# Mutations in a minibinder against the RsbRA N-terminal domain-containing protein

The starting design was a helical minibinder of 63 residues that could not be placed reliably on its target, the RsbS co-antagonist protein RsbRA N-terminal domain-containing protein from Bacillaceae. All structures and binding outcomes here are predictions, with no affinity measurements behind them.

Target sequence: MIQTMIQGAVEGKTRIKCEWKNELAKRGESEFSLYLIQAEKNEQIFEILFSYFTDFQKKRTDDLEAFLSQLLNNGCPAVFLNMTIQSFRNAIAAVILDESIFAIDIHAFYTTLNEWLDAVVNLIAHLSEQKDRQEDFQ

Starting design: VPTRREVVEAFRRLMDAKFDFQSAVFTVRSSGSGESRRKLRRRQAEFQRAKQEFKALAAEAAA

The predicted pose of the binder on its target:
């Protein structure tokens, strides 16, 4: 199951990136969305998220944690980070379900995808709490 | 019997409801207002409903 989902994501990487940008655009023209586009950071962000998704079984979060910490420290609200991650989830689902729905157990796909993304959401919450504690000491 | 399209639509509704619920959690953490807490409770109820609907449709489609 998870290997089929990962293989589908690898084969559909370009479509997933396009769908991710579309999902971000649907959520309006926030200052953060414009920052991502203008700073050419969307390529870096996508590659970090995609690597984390395809390497999920290895549970390596170092690059993702550093990326999220950098954005939080630069003033990105946690709500906008959640928007970025959820847009990525929606993009994966749109492409994978379109390409592979008859080959995939939809319930197992939902469970696996959301376990992956809930881990990222929990990481955002953790890093946001750490930042708040550090600022309280400053 | 639910169609493939109906199951995919329920999945998308569930994803959107989860997104709205998780966003409301972050908003309550920053705001703490009564309005933000009422929105969170509404989003939580909507998420649980969408989850139940999706699970039911997925189970019927697998039968």
């Amino acid at each position: 199951m998870i290997q089929t989902m990962i293989q589908g994501a690898v084969e559909g990487k370009t479509r997933i990136k396009c769908e991710w940008k579309n999902e971000l655009a649907k959520r309006g023209e926030s200052e953060f969305s414009l920052y991502l586009i203008q700073a050419e950071k969307n390529e870096q962000i996508f590659e970090i998220l995609f690597s984390y998704f395809t390497d999920f079984q290895k549970k390596r979060t170092d690059d993702l944690e550093a990326f999220l910490s950098q954005l939080l420290n630069n003033g990105c609200p946690a709500v906008f980070l959640n928007m970025t991650i959820q847009s990525f989830r929606n993009a994966i689902a749109a492409v994978i379900l379109d390409e592979s729905i008859f080959a995939i157990d939809i319930h197992a796909f939902y469970t696996t995808l959301n376990e992956w993304l809930d881990a990222v959401v929990n990481l955002i919450a953790h890093l946001s709490e750490q930042k708040d504690r550090q600022e309280d000491f400053q | 019997v639910p169609t493939r399209r109906e199951v995919v639509e329920a999945f998308r509704r569930l994803m959107d409801a989860k997104f709205d619920f998780q966003s409301a959690v972050f908003t309550v953490r920053s705001s703490g207002s009564g309005e933000s807490r009422r929105k969170l409770r509404r989003r939580q109820a909507e998420f649980q409903r969408a989850k139940q609907e999706f699970k039911a449709l997925a189970a019927e489609a697998a039968a």

Each candidate was made from and compared with the best design so far, called the reference. Residues belong to the binder unless marked as the target's.

## K55F

K55F, in helix 2, left predicted binding about the same. Neither lysine nor phenylalanine gave a dependable binding mode, and the starting design remained the reference.

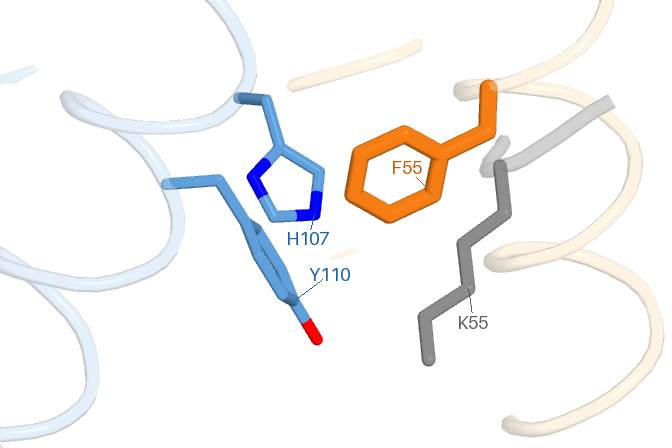
K55F with target H107 and Y110, showing the old side chain in gray, the new in orange and target residues in blue. These views use one predicted model apiece and draw its polar contacts as dashes; the text follows the consensus of the predictions, so the two can differ.

## K18F

K18F, in helix 1, was predicted to impair binding. Placement was uncertain before and after, so contacts could not explain the loss.

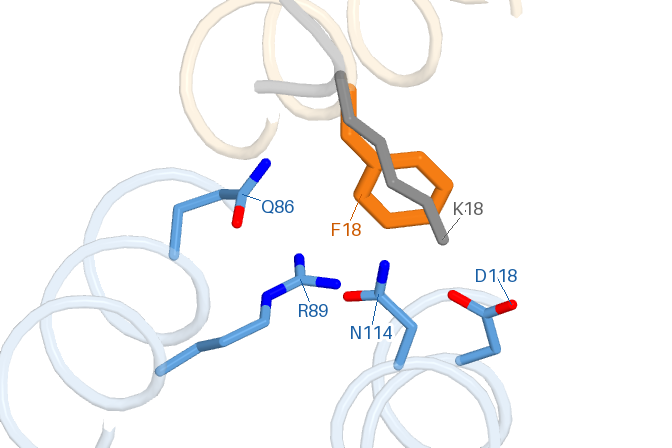
K18F with target Q86, R89, N114 and D118.

## F11M and M15F

F11M and M15F, both in helix 1, brought a predicted gain and were carried forward. The binder now took a defined position. M11 lay against target L97, I106, F109 and Y110, while F15 met target R89, A93, Y110 and L113 and made a backbone hydrogen bond to that arginine. A flexible methionine with a ring one turn along probably fitted this largely hydrophobic surface better than the reverse order, though neither mutation was tested alone.

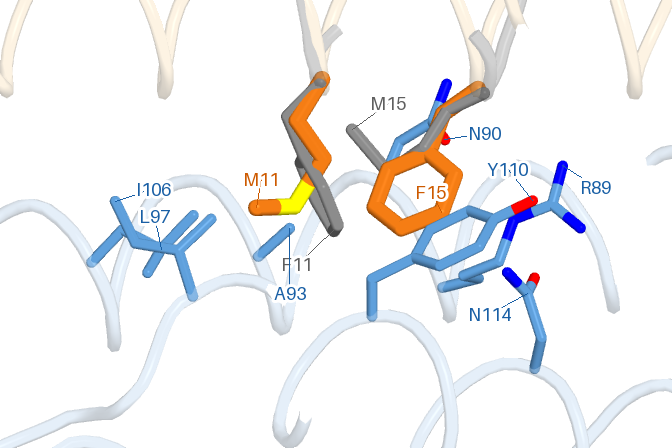
F11M and M15F with target R89, A93, L97, I106 and Y110.

## K51E

Predicted affinity rose with K51E in helix 2, which joined the reference. Lysine had only grazed target Y110, whereas glutamate hydrogen-bonded to it, plausibly because a carboxylate is a good acceptor for a tyrosine hydroxyl. Q22 also gained contact with target Q86.

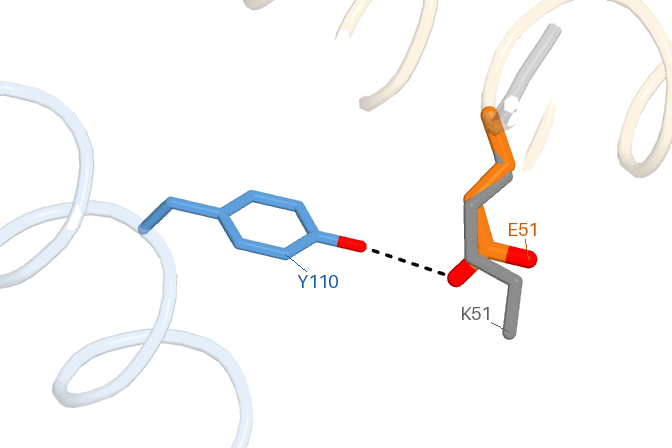
K51E with target Y110.

## K18Y and S23N

K18Y and S23N, in helix 1, caused a large predicted loss. K18 had formed a salt bridge with target D118 and a hydrogen bond with target N114, despite lying against the like-charged target R89. S23 had hydrogen-bonded to target N82. With both replaced, the binder could no longer be placed reliably.

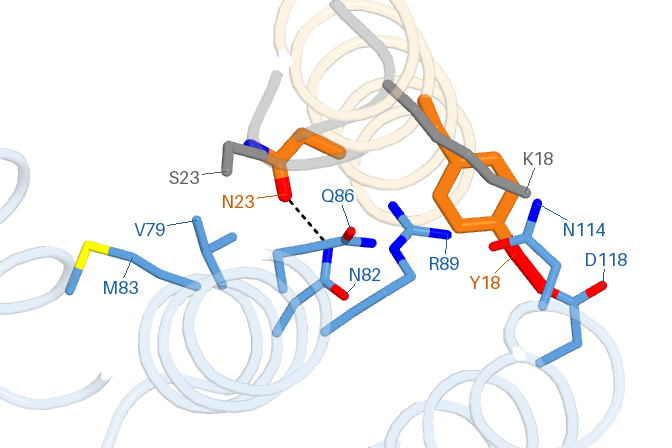
K18Y and S23N with target N82, R89, N114 and D118.

## K18Y and F19Y

K18Y with its neighbor F19Y came out far behind in the prediction. F19 had rested against target R27, M83, Q86 and S87. The binding mode again became uncertain, casting suspicion on K18Y, the mutation shared with the previous candidate.

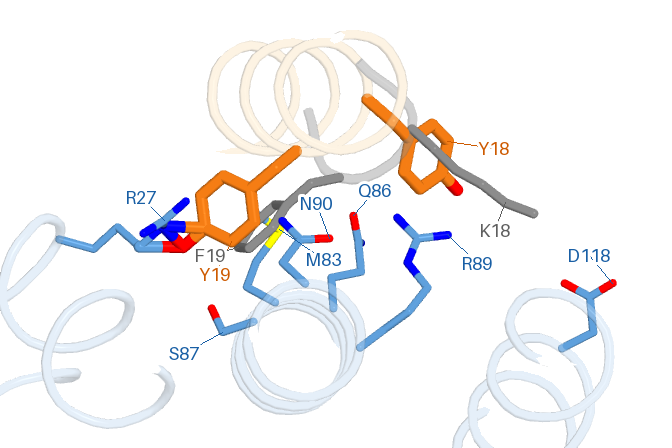
K18Y and F19Y with target R27, Q86, R89 and D118.

## F19I and D20Y

F19I and D20Y, in helix 1, were predicted to impair binding. I19 still reached target M83 and Q86 but not R27 or S87, and Y20 replaced a salt bridge to target R27 with a hydrogen bond. Both may have loosened the hold on that arginine.

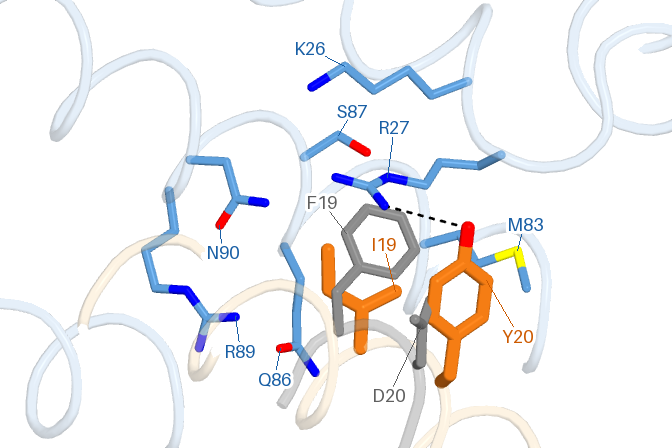
F19I and D20Y with target R27, M83, Q86 and S87.

## R5K and E51R

Predicted affinity fell with R5K and E51R. Position 5, in helix 1, made no lasting target contact with either side chain. R51 lost the glutamate's hydrogen bond to target Y110, making it the likelier cause.

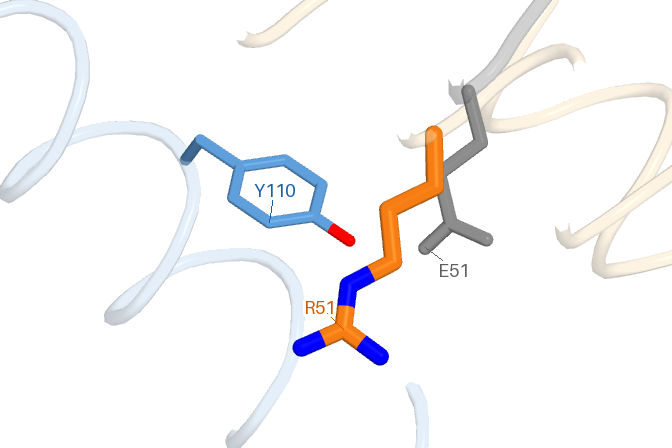
E51R with target Y110.

## K18Q and F26L

K18Q and F26L, in helix 1, produced a large predicted loss. Q18 hydrogen-bonded to target R89 but gave up target N114 and D118. F26 had covered target A78, V79, N82, V121 and I124, whereas the smaller leucine only brushed the first three. Lost charge pairing and lost hydrophobic coverage may both have mattered.

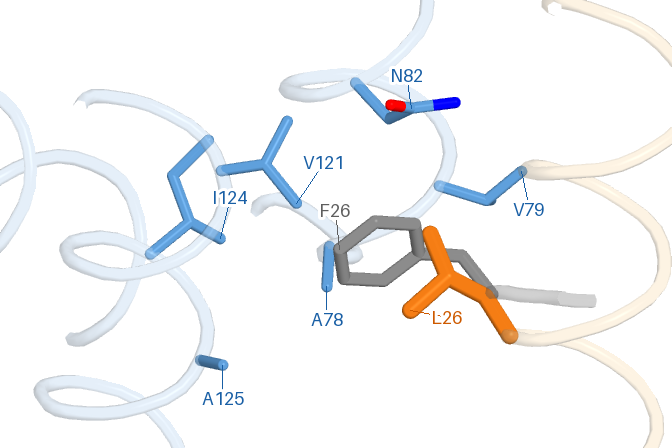
F26L with target A78, V79, N82, V121 and I124.

## K18Y

K18Y alone was predicted to impair binding severely. It was enough to leave the binder without a defined position, so it could account for both earlier losses that included it. The lysine's pairing with target D118 probably helped anchor helix 1.

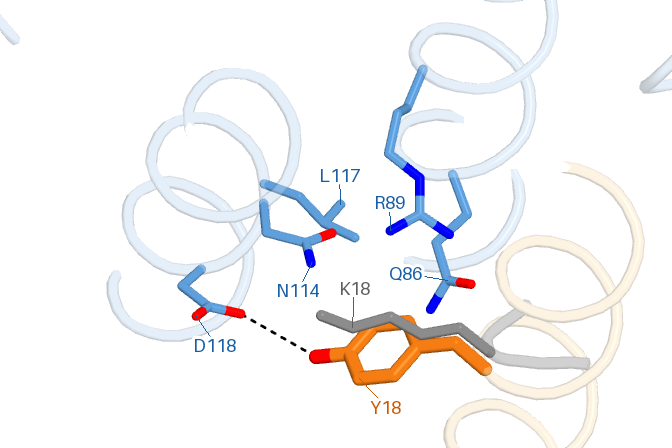
K18Y with target R89, N114, L117 and D118.

## R4N

R4N, early in helix 1, came out behind in the prediction. Arginine had hydrogen-bonded to the backbone of target I101 and I104 and lain along target I101, F102 and I106. Asparagine merely touched target I101, presumably being too short to reach those backbone groups.

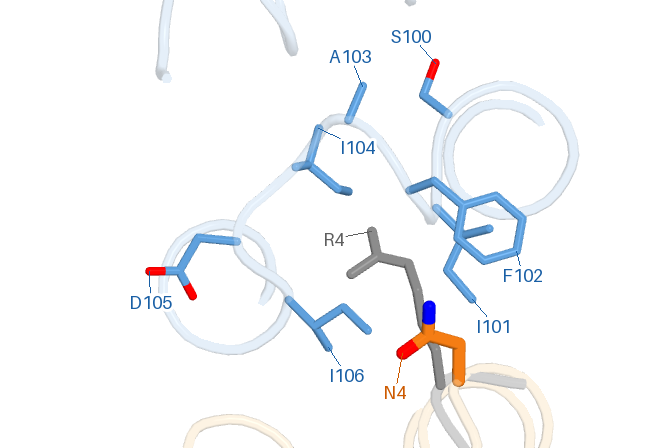
R4N with target I101, F102, I104 and I106.

## F15R and K18N

F15R and K18N lowered predicted affinity. R15 contacted target A93 and A94 in place of the ring's wider patch. N18 kept the hydrogen bond to target N114 and met target Y110 but lacked the salt bridge. The binder shifted and R4 lost contacts, perhaps because a charge suited the phenylalanine's site poorly.

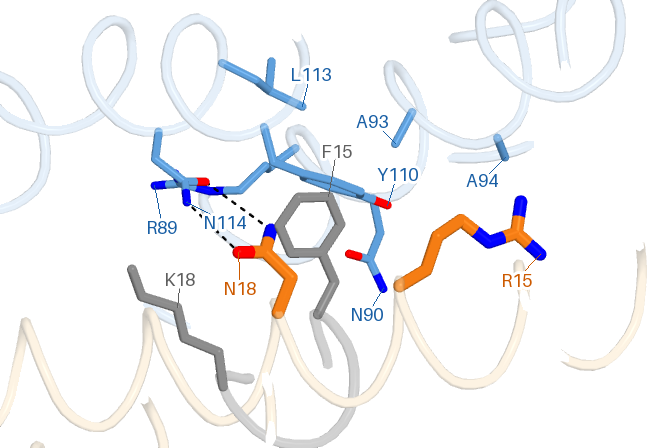
F15R and K18N with target A93, A94, Y110 and N114.

## L14A and F19Y

L14A and F19Y, in helix 1, gave a large predicted gain, and this candidate became the reference. A14 kept the leucine's contact with target Y110, while Y19 retained target R27 and Q86 but left M83 and S87. These local changes did not explain the gain. Elsewhere, K18 settled against target N114, and Q22 gained a hydrogen bond to target D118 and contact with target V121. The helix may have seated better, though neither mutation can be credited alone.

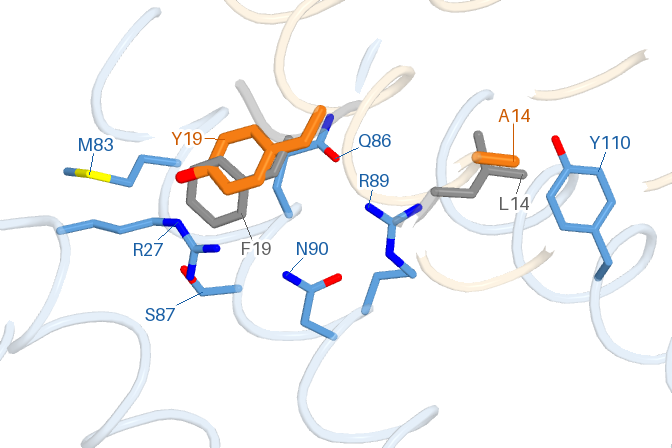
L14A and F19Y with target R27, Q86 and Y110.

## K18Y

On the updated reference, K18Y made predicted affinity fall sharply. Lysine had lain against target N114 and L117 and paired with target D118. Tyrosine met target Q86 and L117 and offered the aspartate only a hydrogen bond, while Q22 lost its bonds to target Q86 and D118. The bulky, neutral ring apparently disrupted this polar network.

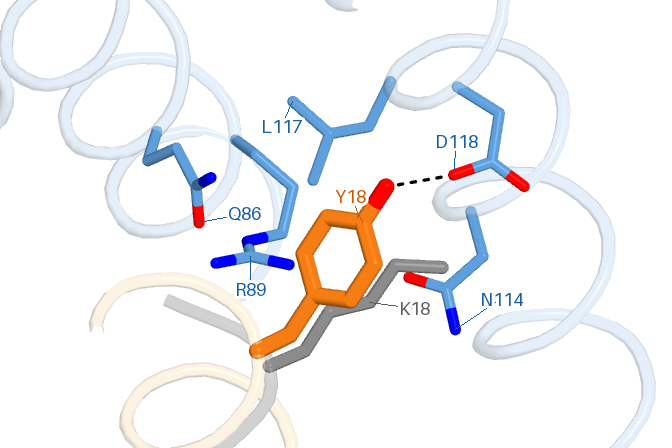
K18Y with target Q86, N114, L117 and D118.

## Q22K and F26M

Q22K and F26M, in helix 1, led to a predicted loss. K22 made only glancing contacts where glutamine had hydrogen-bonded to target Q86 and D118, and M26 no longer reached target V121 or A125. Lysine cannot both donate and accept hydrogen bonds as an amide does, and methionine, like leucine, seemed to fill the patch less well than a ring.

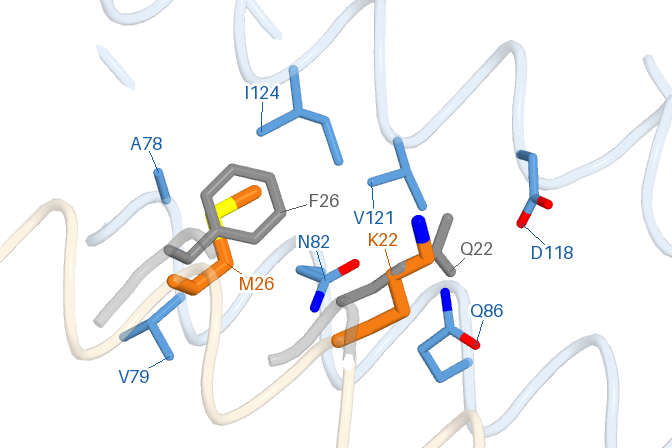
Q22K and F26M with target V79, Q86, D118 and V121.

## F47I

F47I, in helix 2, came out far behind in the prediction. F47 had only skimmed target Y110 and I47 made no persistent contact, which hardly explained so large an effect. However, F15 and S23 lost hydrogen bonds and Y19 left target R27, suggesting that the ring helped position helix 1.

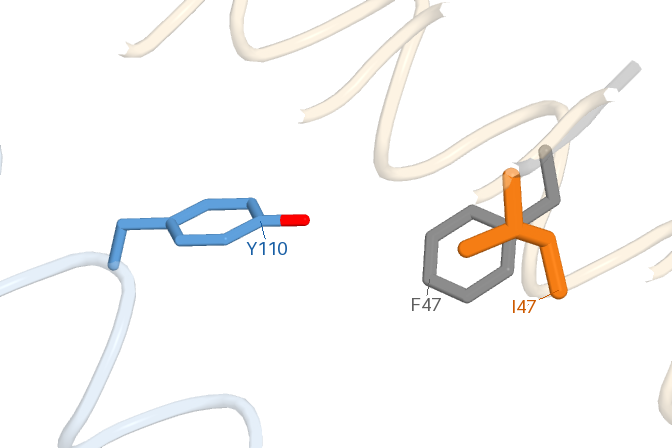
F47I with target Y110.

## K18Y and S23N

K18Y and S23N, retried on this reference, were predicted to impair binding. Y18 again traded the salt bridge to target D118 for a hydrogen bond, and Q22 lost its hydrogen bonds. N23 kept the serine's bond to target N82. The loss was milder than with K18Y alone, possibly helped by a new salt bridge from R12 to target E23.

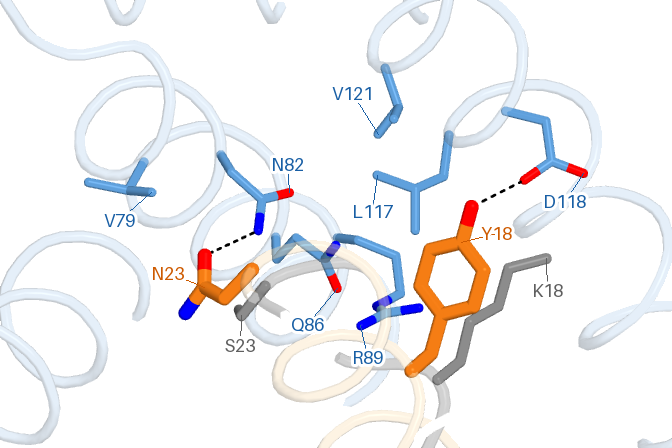
K18Y and S23N with target N82, Q86, L117 and D118.

## R4F and K55S

Predicted affinity dropped with R4F and K55S. F4 merely grazed target L97, and its ring could not replace the arginine's bonds to the target backbone. Position 55 stayed in marginal contact with target H107, so R4F was the more probable cause.

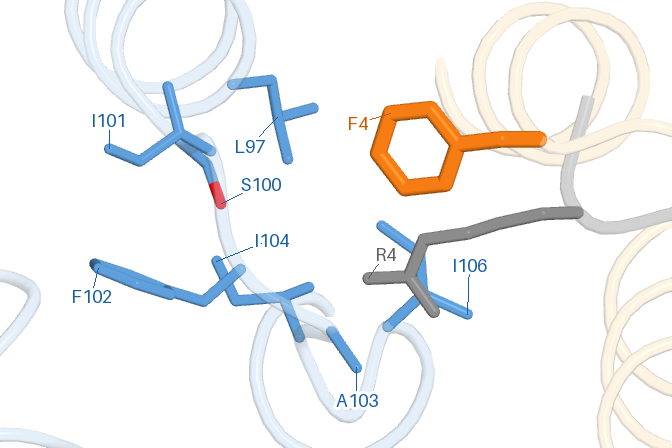
R4F with target L97, I101, F102 and I104.

## V8L and S23N

V8L and S23N, in helix 1, came out behind in the prediction. Position 8 moved from target I101 to I106, while N23 kept the bond to target N82 and added contact with target V79. M11 lost target F109 and F15 lost target L113, hinting that the larger leucine unsettled nearby packing.

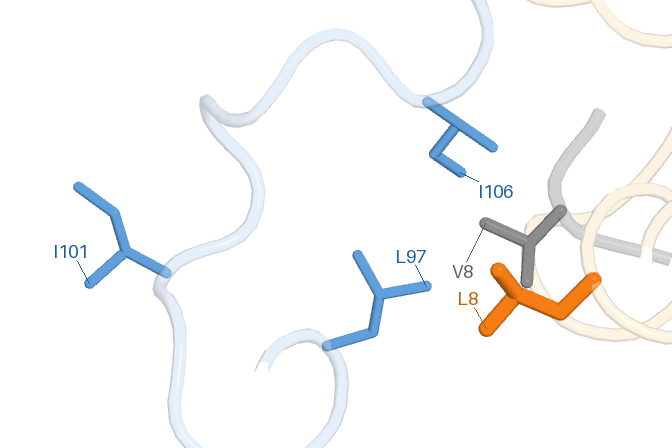
V8L with target L97, I101 and I106.

## The final design and what the target favors

The best design carried F11M, L14A, M15F, F19Y and K51E. It came out far ahead of the start in the prediction, with a confidently modelled interface.

Final design: VPTRREVVEAMRRAFDAKYDFQSAVFTVRSSGSGESRRKLRRRQAEFQRAEQEFKALAAEAAA

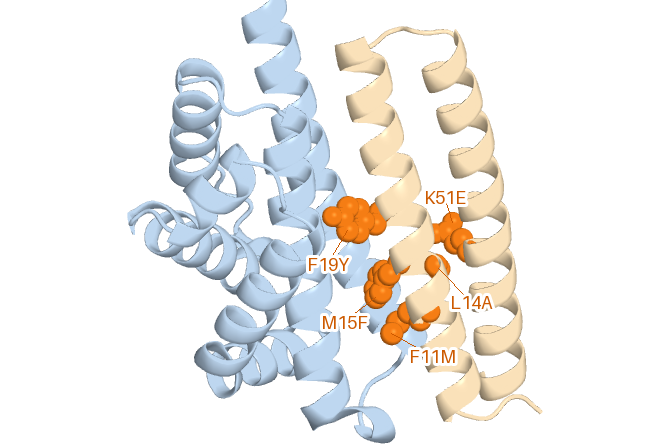
The final complex, with the target pale blue, the binder pale orange and side chains that differ from the start as orange spheres.

The predictions favored an interface carried mainly by helix 1, with hydrophobic groups on either side of a polar center. M11 and F15 covered the surface around target L97, Y110 and L113, and the F26 ring covered that around target V79 and I124. Between them, the favored residues were a positive K18 for target D118 and an amide at position 22 for target Q86 and D118, together with the pairing of a small A14 and an aromatic Y19. A long hydrogen-bond donor, R4, reached the target backbone at I101 and I104. Helix 2 supplied an acceptor, E51, for target Y110, the F54 ring against target I106, H107 and Y110, and probably indirect support from F47.

The predictions argued most directly against an aromatic residue at 18, a short side chain at 4 and isoleucine at 47. Paired mutations also suggested avoiding positive charges at 15, 22 and 51 and nonaromatic replacements at 19 and 26.